# Reviewing a minibinder against an MntA family antitoxin

The target is the MntA family adenylyltransferase antitoxin of a type VII toxin-antitoxin system from Desulfallas sp. Bu1-1, or possibly one domain of it.

Target sequence: MARTAHTPGLINIEPFIPALLKYFANNNDITAAYLYGSYGTGAQTPLSDVDLGILLTQGVKRTLIKQMEIESDIAGICRNDDINVLILNDGPVLLQFKVISTGRLLYERDPHTVNNFQEIFYPRSIF

The site combines a helix running from L64 to D73, the loop just before it, and a neighbouring strand from I83 to I87 with its flanking loops. The binder has 63 residues and three helices.

Starting binder: MDYRDFYTMQQLIENAPSPEAALYKVRFLDELRAGMSPADQRRYRRRFDKYRRRLLDLAAAFQ

The two are predicted to dock like this:
């Protein structure tokens, strides 16, 4: 009998990442996605959510409805409701930096967009 | 401006500095849900239930 690679009760989204990447590529409102938080650092507990930081495409309205739409779609793909989506575009700055500096970049539509976003923080954040 | 334009679920939870504020935000969330189409209410039901539960848990934790 095969055993899981994870501690019982921990969320494992790795099998769903290919489907997530396809979802991101097909959703023009999303320009980048980061996996961060306790899942991204390997410090999960059974009560931990999986945290995703989403950078929306320029011009997309950043609303609670948009956040819930994306979160609902991702939770459906992963078959797990313990998914949290943070819309990165509007801060707060320290949380944006935490996602960039400790997170795993899952998806980028355009490398220039992600580089520009990160450069806003890079000169000050490394000191 | 519409309150839907100013909040994310994370901001809603993080900005509850008291049990009264958390319970007010539960009402805010209920009003937001009630203002949606029936289709959107079904689509987002699990999300709303999750965040509502977290706000109620937060309010209880101040006790």
């Amino acid at each position: 009998m095969a055993r899981t690679a994870h501690t019982p009760g921990l969320i494992n989204i790795e099998p769903f990442i290919p489907a997530l990447l396809k979802y991101f590529a097909n959703n023009n409102d999303i320009t980048a996605a980061y996996l961060y938080g306790s899942y991204g650092t390997g410090a999960q507990t059974p009560l931990s959510d999986v945290d995703l930081g989403i950078l929306l495409t320029q011009g997309v309205k950043r609303t609670l409805i948009k956040q819930m739409e994306i979160e609902s779609d991702i939770a459906g793909i992963c078959r797990n409701d313990d998914i949290n989506v943070l819309i990165l575009n509007d801060g707060p700055v320290l949380l944006q930096f935490k996602v960039i500096s400790t997170g795993r970049l899952l998806y980028e539509r355009d490398p220039h967009t992600v580089n520009n976003f990160q450069e806003i923080f890079y000169p000050r954040s490394i000191f | 401006m519409d309150y839907r334009d100013f909040y994310t679920m994370q901001q809603l939870i993080e900005n509850a500095p008291s049990p009264e504020a958390a319970l007010y935000k539960v009402r805010f969330l209920d009003e937001l849900r009630a203002g949606m189409s029936p289709a959107d209410q079904r689509r987002y039901r699990r999300r709303f239930d999750k965040y509502r539960r977290r706000l109620l848990d937060l309010a209880a934790a101040f006790q």

All structures and binding effects here are computed, and none has been measured. Each variant is built on the best design so far, called the working design, and compared with it.

## The binder's N-terminal segment and the target helix

The first swap is Q10E, in binder helix 1, where the glutamine makes no lasting contact with the target. The variant is predicted to bind more tightly and becomes the working design. E10 hydrogen bonds to target Q67 and rests against L86 and P92, while binder T8 gains contact with target R62. A carboxylate is a good acceptor for a glutamine's amide, so it plausibly helps anchor helix 1.

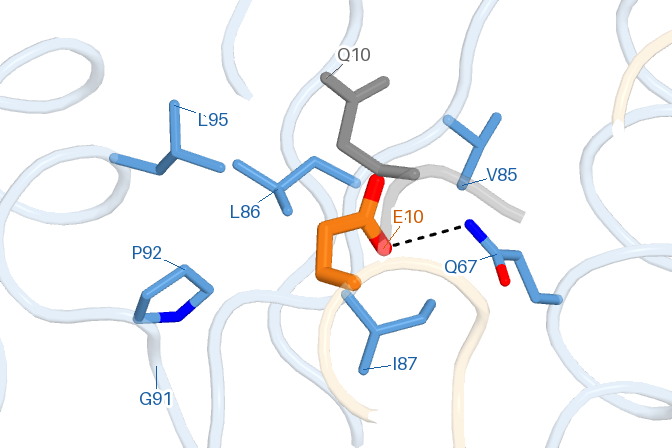
Q10E near target Q67, L86 and P92, with the old side chain gray, the new one orange and target residues blue. In every panel, a dashed line is a polar contact in that particular model; the discussion ignores those that don't recur across predictions.

D5Q/Y51L changes an N-terminal loop residue that grazes target K61 and T63, and a helix 3 tyrosine that lies against target L64 and M68 and hydrogen bonds to E71. Introducing the pair lowers predicted affinity, and it is dropped. Q5 has no regular partner, and L51 reaches only L64. The smaller side chain at 51 probably covers the target helix less well, though losing the acid near K61 may also count.

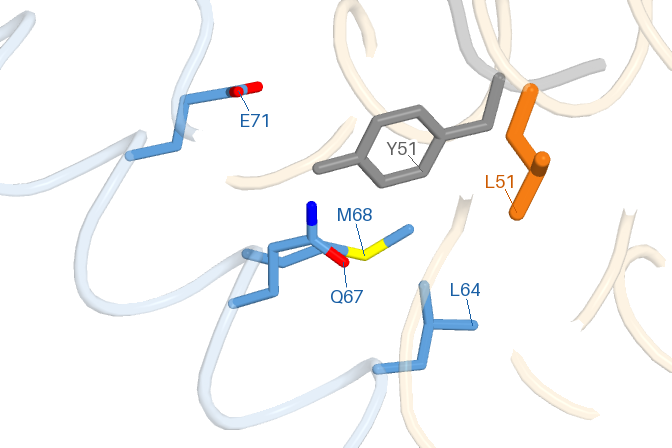
Y51L beside target L64, Q67, M68 and E71.

D5E/Y7A lengthens that same acid and trims binder Y7, whose backbone hydrogen bonds to the backbone of target L64. The effect on modelled binding is an improvement, so both swaps are kept. A7 preserves the backbone bond, and E5 just brushes T63. The tyrosine ring appears dispensable, but the contacts explain neither the gain nor which swap supplies it.

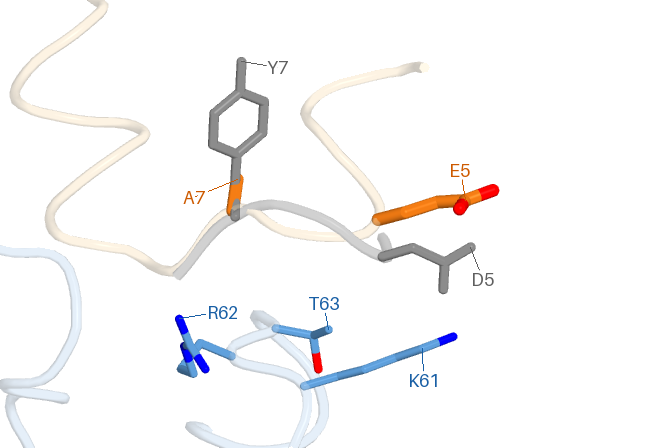
Y7A and D5E beside target K61, R62 and T63.

## The face of binder helix 3

R54L replaces an arginine that reaches target D49 and N84 in the starting model but has no stable partner in the working design. This swap greatly impairs predicted binding and is set aside. L54 has no stable partner either, so direct contacts do not account for the loss. The arginine may offer a useful charge near the acidic D49, or leucine may simply suit this polar spot poorly.

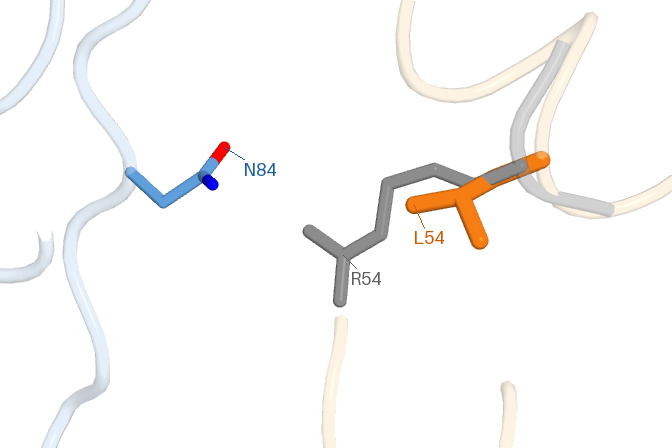
R54L near target N84.

Y44W/R47G alters the middle of helix 3. Binder Y44 sits against target M68, E69 and S72. R47 lies along M68, E71 and S72, forms salt bridges with E71 and D81, and hydrogen bonds to the backbone of D81 and I83. With these swaps in place, the binder is predicted to fall far short of the working design, which stays. W44 keeps M68 and E69, but G47 only skims M68, and the binder's R43 and Y51 lose their bonds to target D73 and E71. Glycine likely leaves a gap and loosens the helix, although the bulkier tryptophan could contribute.

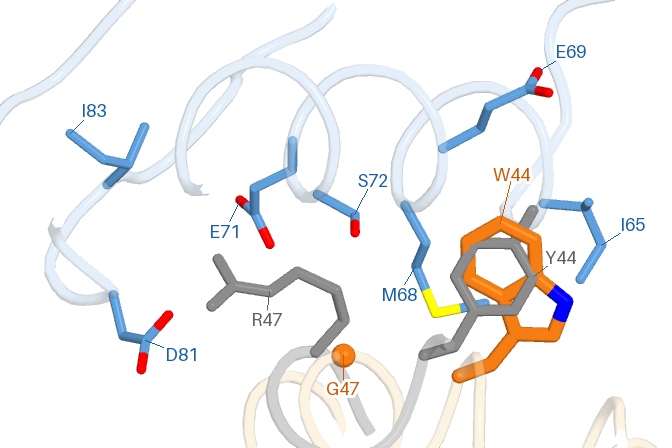
R47G and Y44W among target M68, E69, E71, S72 and D81.

## Around target L64 and I65

M9L/L32R changes binder M9, which touches target L64 and makes a backbone hydrogen bond to Q67, and L32 in helix 2, which touches I65. The variant is expected to bind far more loosely and is discarded. L9 keeps the backbone bond but loses L64, while R32 still meets I65. Placing a charge against that hydrophobic residue is a likely cost, though it cannot be separated from the change at 9.

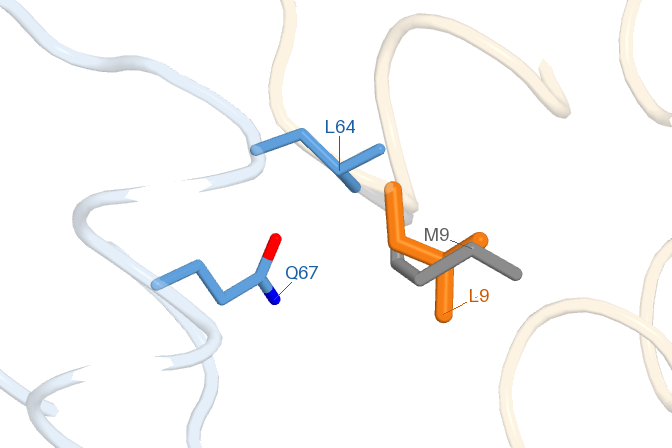
M9L beside target L64 and Q67.

A7V/L12E replaces the binder alanine that is backbone-bonded to target L64 and a helix 1 leucine that lightly touches the same residue. Introducing them sharply lowers predicted affinity, and neither is kept. The variant has no reliable modelled placement, so its contacts cannot be read. An acid beside L64 could disturb the hydrophobic packing, or the branched valine could distort the loop.

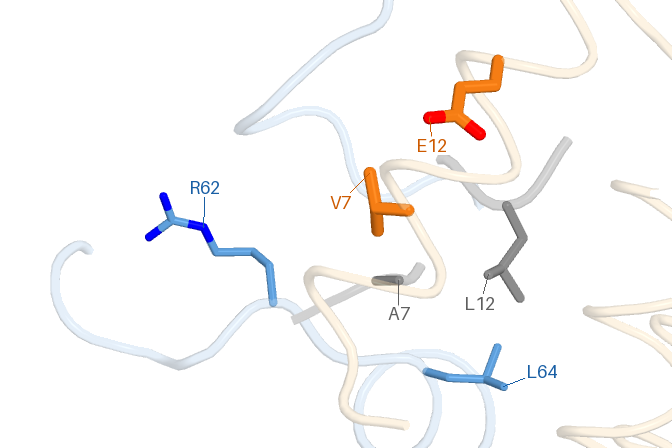
A7V and L12E near target R62 and L64, with the variant laid onto the earlier design's pose.

## Along the target helix and its edges

R46V/R47Q removes neighbouring arginines from binder helix 3. R46 forms a salt bridge with target D81, while R47 spans M68, E71 and S72, pairs with E71 and D81, and bonds to the backbone of D81 and I83. Predicted binding improves, and this becomes the working design. V46 still touches D81, Q47 retains the packing against M68, E71 and S72, and binder R54 regains its hydrogen bond to target N84. The lost salt bridges are evidently not essential, perhaps because exposed ion pairs repay little of the cost of shedding water. Set beside the glycine variant, this suggests that position 47 needs to fill space more than to carry charge.

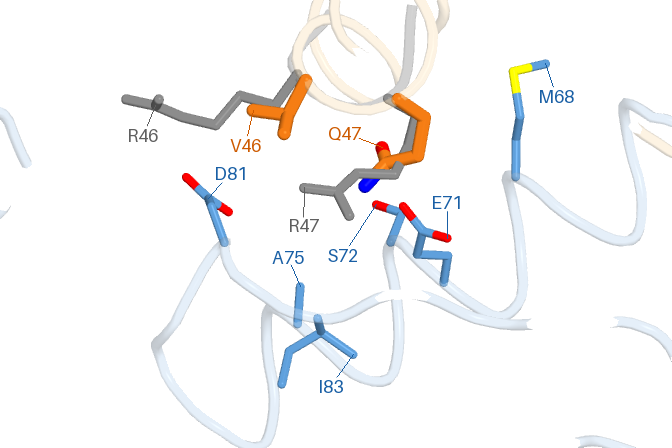
R47Q and R46V beside target M68, E71, S72 and D81.

E10P replaces the binder glutamate that hydrogen bonds to target Q67 and leans on L86. The swap impairs modelled binding, so E10 stays. P10 makes no persistent contact, and the binder shifts: T8 leaves target R62 and I87, and M9 leaves L64. New contacts from binder Q11, I13 and R43 apparently do not compensate. Proline cannot reproduce the side-chain hydrogen bond, which fits an anchoring role for E10.

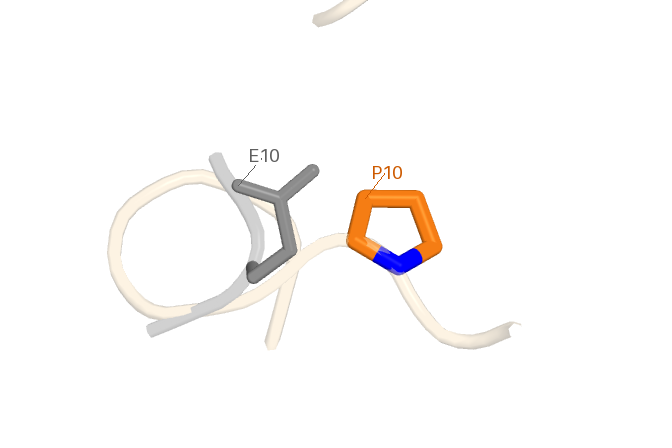
E10P, with the old binder laid onto the new pose.

K25F/M36V changes a helix 2 lysine with no regular target partner and a loop methionine that touches target I65. With both in place, the binder is predicted to outperform the working design and replaces it. F25 also stays clear of the target, and V36 only grazes I65. Elsewhere, binder F28 now meets target L64, and M9 and Y51 settle against Q67. The benefit may be indirect, through altered packing within the binder, and cannot be assigned to either swap.

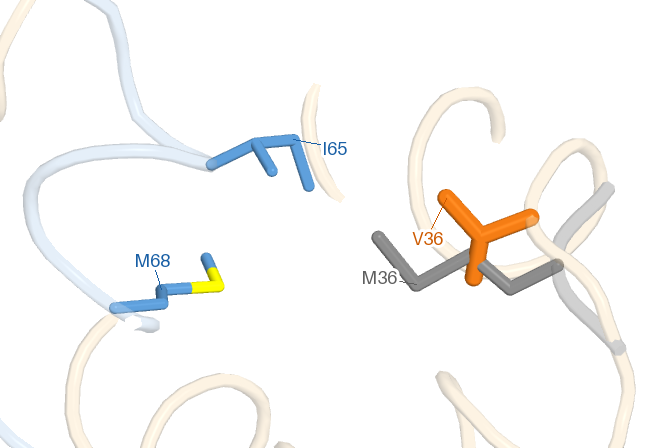
M36V near target I65 and M68.

F6N/Q47N replaces a binder loop phenylalanine that skims target R62 and T63, and shortens the glutamine lying against M68, E71 and S72. The variant is predicted to bind about as well as the working design and is not adopted. N6 skims the same residues. N47 keeps M68 and hydrogen bonds to E71, but loses S72, as does the backbone of binder R43. The new bond may offset the reduced packing, and the ring at 6 seems to add little.

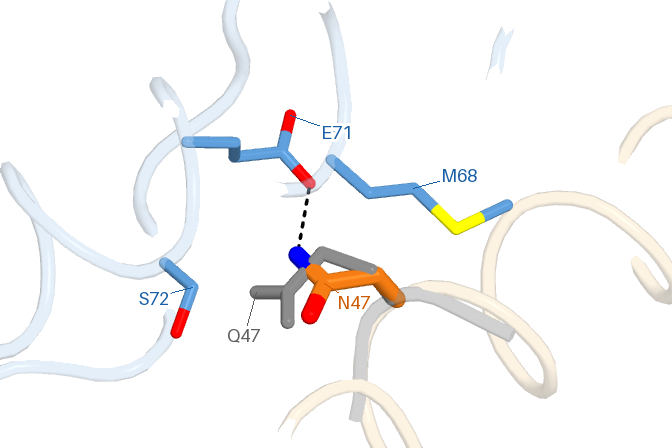
Q47N beside target M68, E71 and S72.

## The target's R62 loop, its strand and Q67

A7Q/R54L changes binder A7, now bonded backbone to backbone with target R62 and L64, and R54, which hydrogen bonds to N84. Introducing the pair lowers predicted affinity, and it is dropped. Q7 preserves the backbone bonds, whereas L54 loses N84. Since R54L was costly alone, it is the likelier cause.

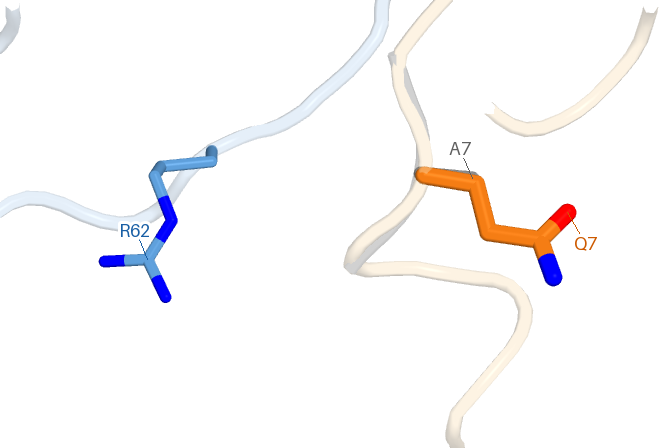
A7Q beside target R62.

T8E/R54L combines the same arginine swap with a change to the binder threonine that nestles against target R62 and I87. Modelled binding is greatly reduced, and the working design stands. Neither new residue holds a contact. Binder A7 also loses its backbone bonds and M9 loses L64, although F6 picks up L64. A long, charged residue at 8 may unseat the loop, but R54L prevents a clean attribution.

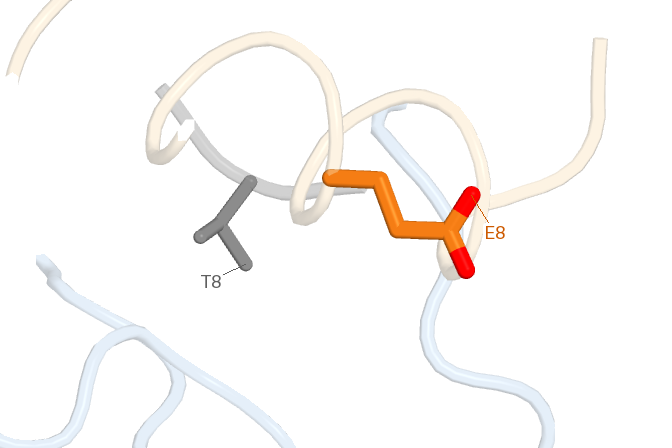
T8E, with the old binder laid onto the new pose.

K50A truncates a helix 3 lysine that forms a salt bridge with target E71 and hydrogen bonds to N84 and the backbone of I83. It impairs predicted binding, so K50 stays. A50 reaches none of these partners, and binder R54 loses N84 too. The lysine's long reach and positive tip probably tie the target's helix and strand to helix 3.

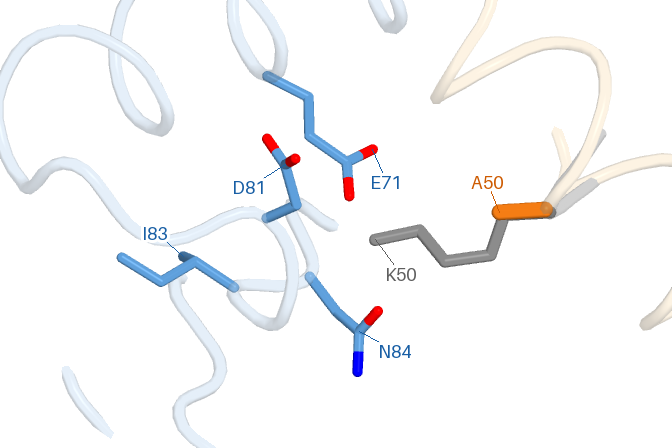
K50A near target E71, D81, I83 and N84.

M9I/Y51F changes binder M9, which contacts target L64 and Q67, and removes the hydroxyl from Y51, which covers L64, Q67, M68 and E71 and hydrogen bonds to E71. The variant roughly matches the working design in predicted binding and is not carried forward. I9 keeps only the backbone bond to Q67, while F51 still covers L64, Q67 and M68. Small gains and losses occur elsewhere, including binder R54's bond to N84, which disappears. Alongside the leucine variant, this suggests that the ring at 51 matters more than its hydroxyl.

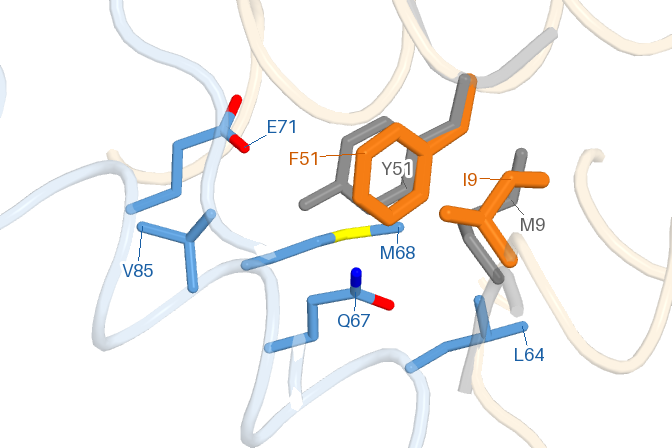
Y51F and M9I beside target L64, Q67, M68 and E71.

T8E/E10H replaces binder T8, set against target R62 and I87, and E10, which touches L86 and hydrogen bonds to Q67 and the backbone of I87. The variant is predicted to bind far more loosely and is discarded. E8 finds no lasting partner, and H10 only brushes the glutamate's former ones. The binder shifts, losing the backbone bonds of A7 and M9. Those of A7 vanish in both T8E variants, which points to position 8, although histidine may add to the damage.

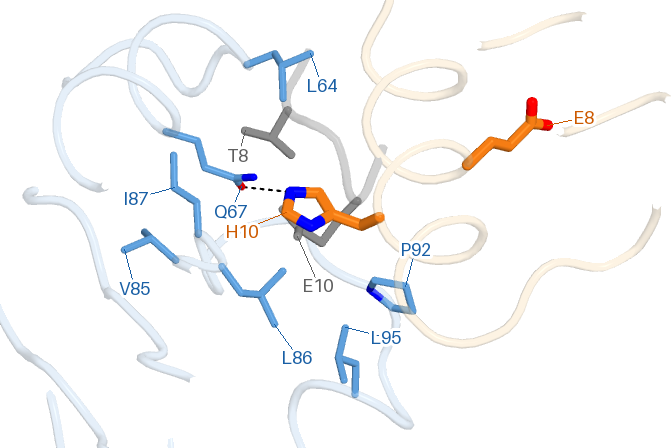
E10H and T8E near target L64, Q67, L86 and I87.

## What this target wants from a binder

The best design carries D5E/Y7A/Q10E/K25F/M36V/R46V/R47Q. It is predicted to bind far better than the starting binder, with a confidently modelled interface.

Final binder: MDYREFATMEQLIENAPSPEAALYFVRFLDELRAGVSPADQRRYRVQFDKYRRRLLDLAAAFQ

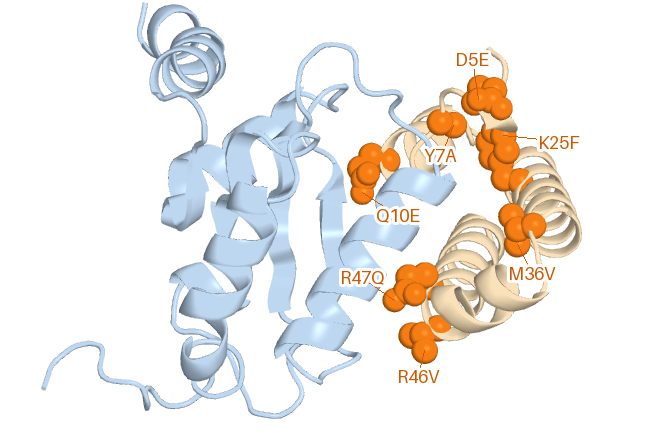
The final complex, with the target pale blue, the binder pale orange and side chains that differ from the start shown as orange spheres.

The predictions favor an N-terminal segment seated against the target's R62 loop and Q67. Binder A7 and M9 supply backbone hydrogen bonds, T8 fits against target R62 and I87, and E5 ends up paired with K61. Glutamate at 10, bonding to target Q67 and the I87 backbone, is the one gain traced to a single swap.

They also favor hydrophobic cover for target L64, I65 and M68, provided by binder M9, L12, F28, L32, Y44, F48 and an aromatic ring at 51. A neutral amide serves at 47, and the salt bridges from 46 and 47 are dispensable. Long, positively charged side chains are preferred at 50 and 54, facing target N84 and the nearby acids.

The clearest swaps to avoid are E10P, K50A and R54L, each of which lowers predicted binding alone. Charges at 8, 12 or 32, glycine at 47 and leucine at 51 also look unfavorable, though that evidence comes only from paired swaps.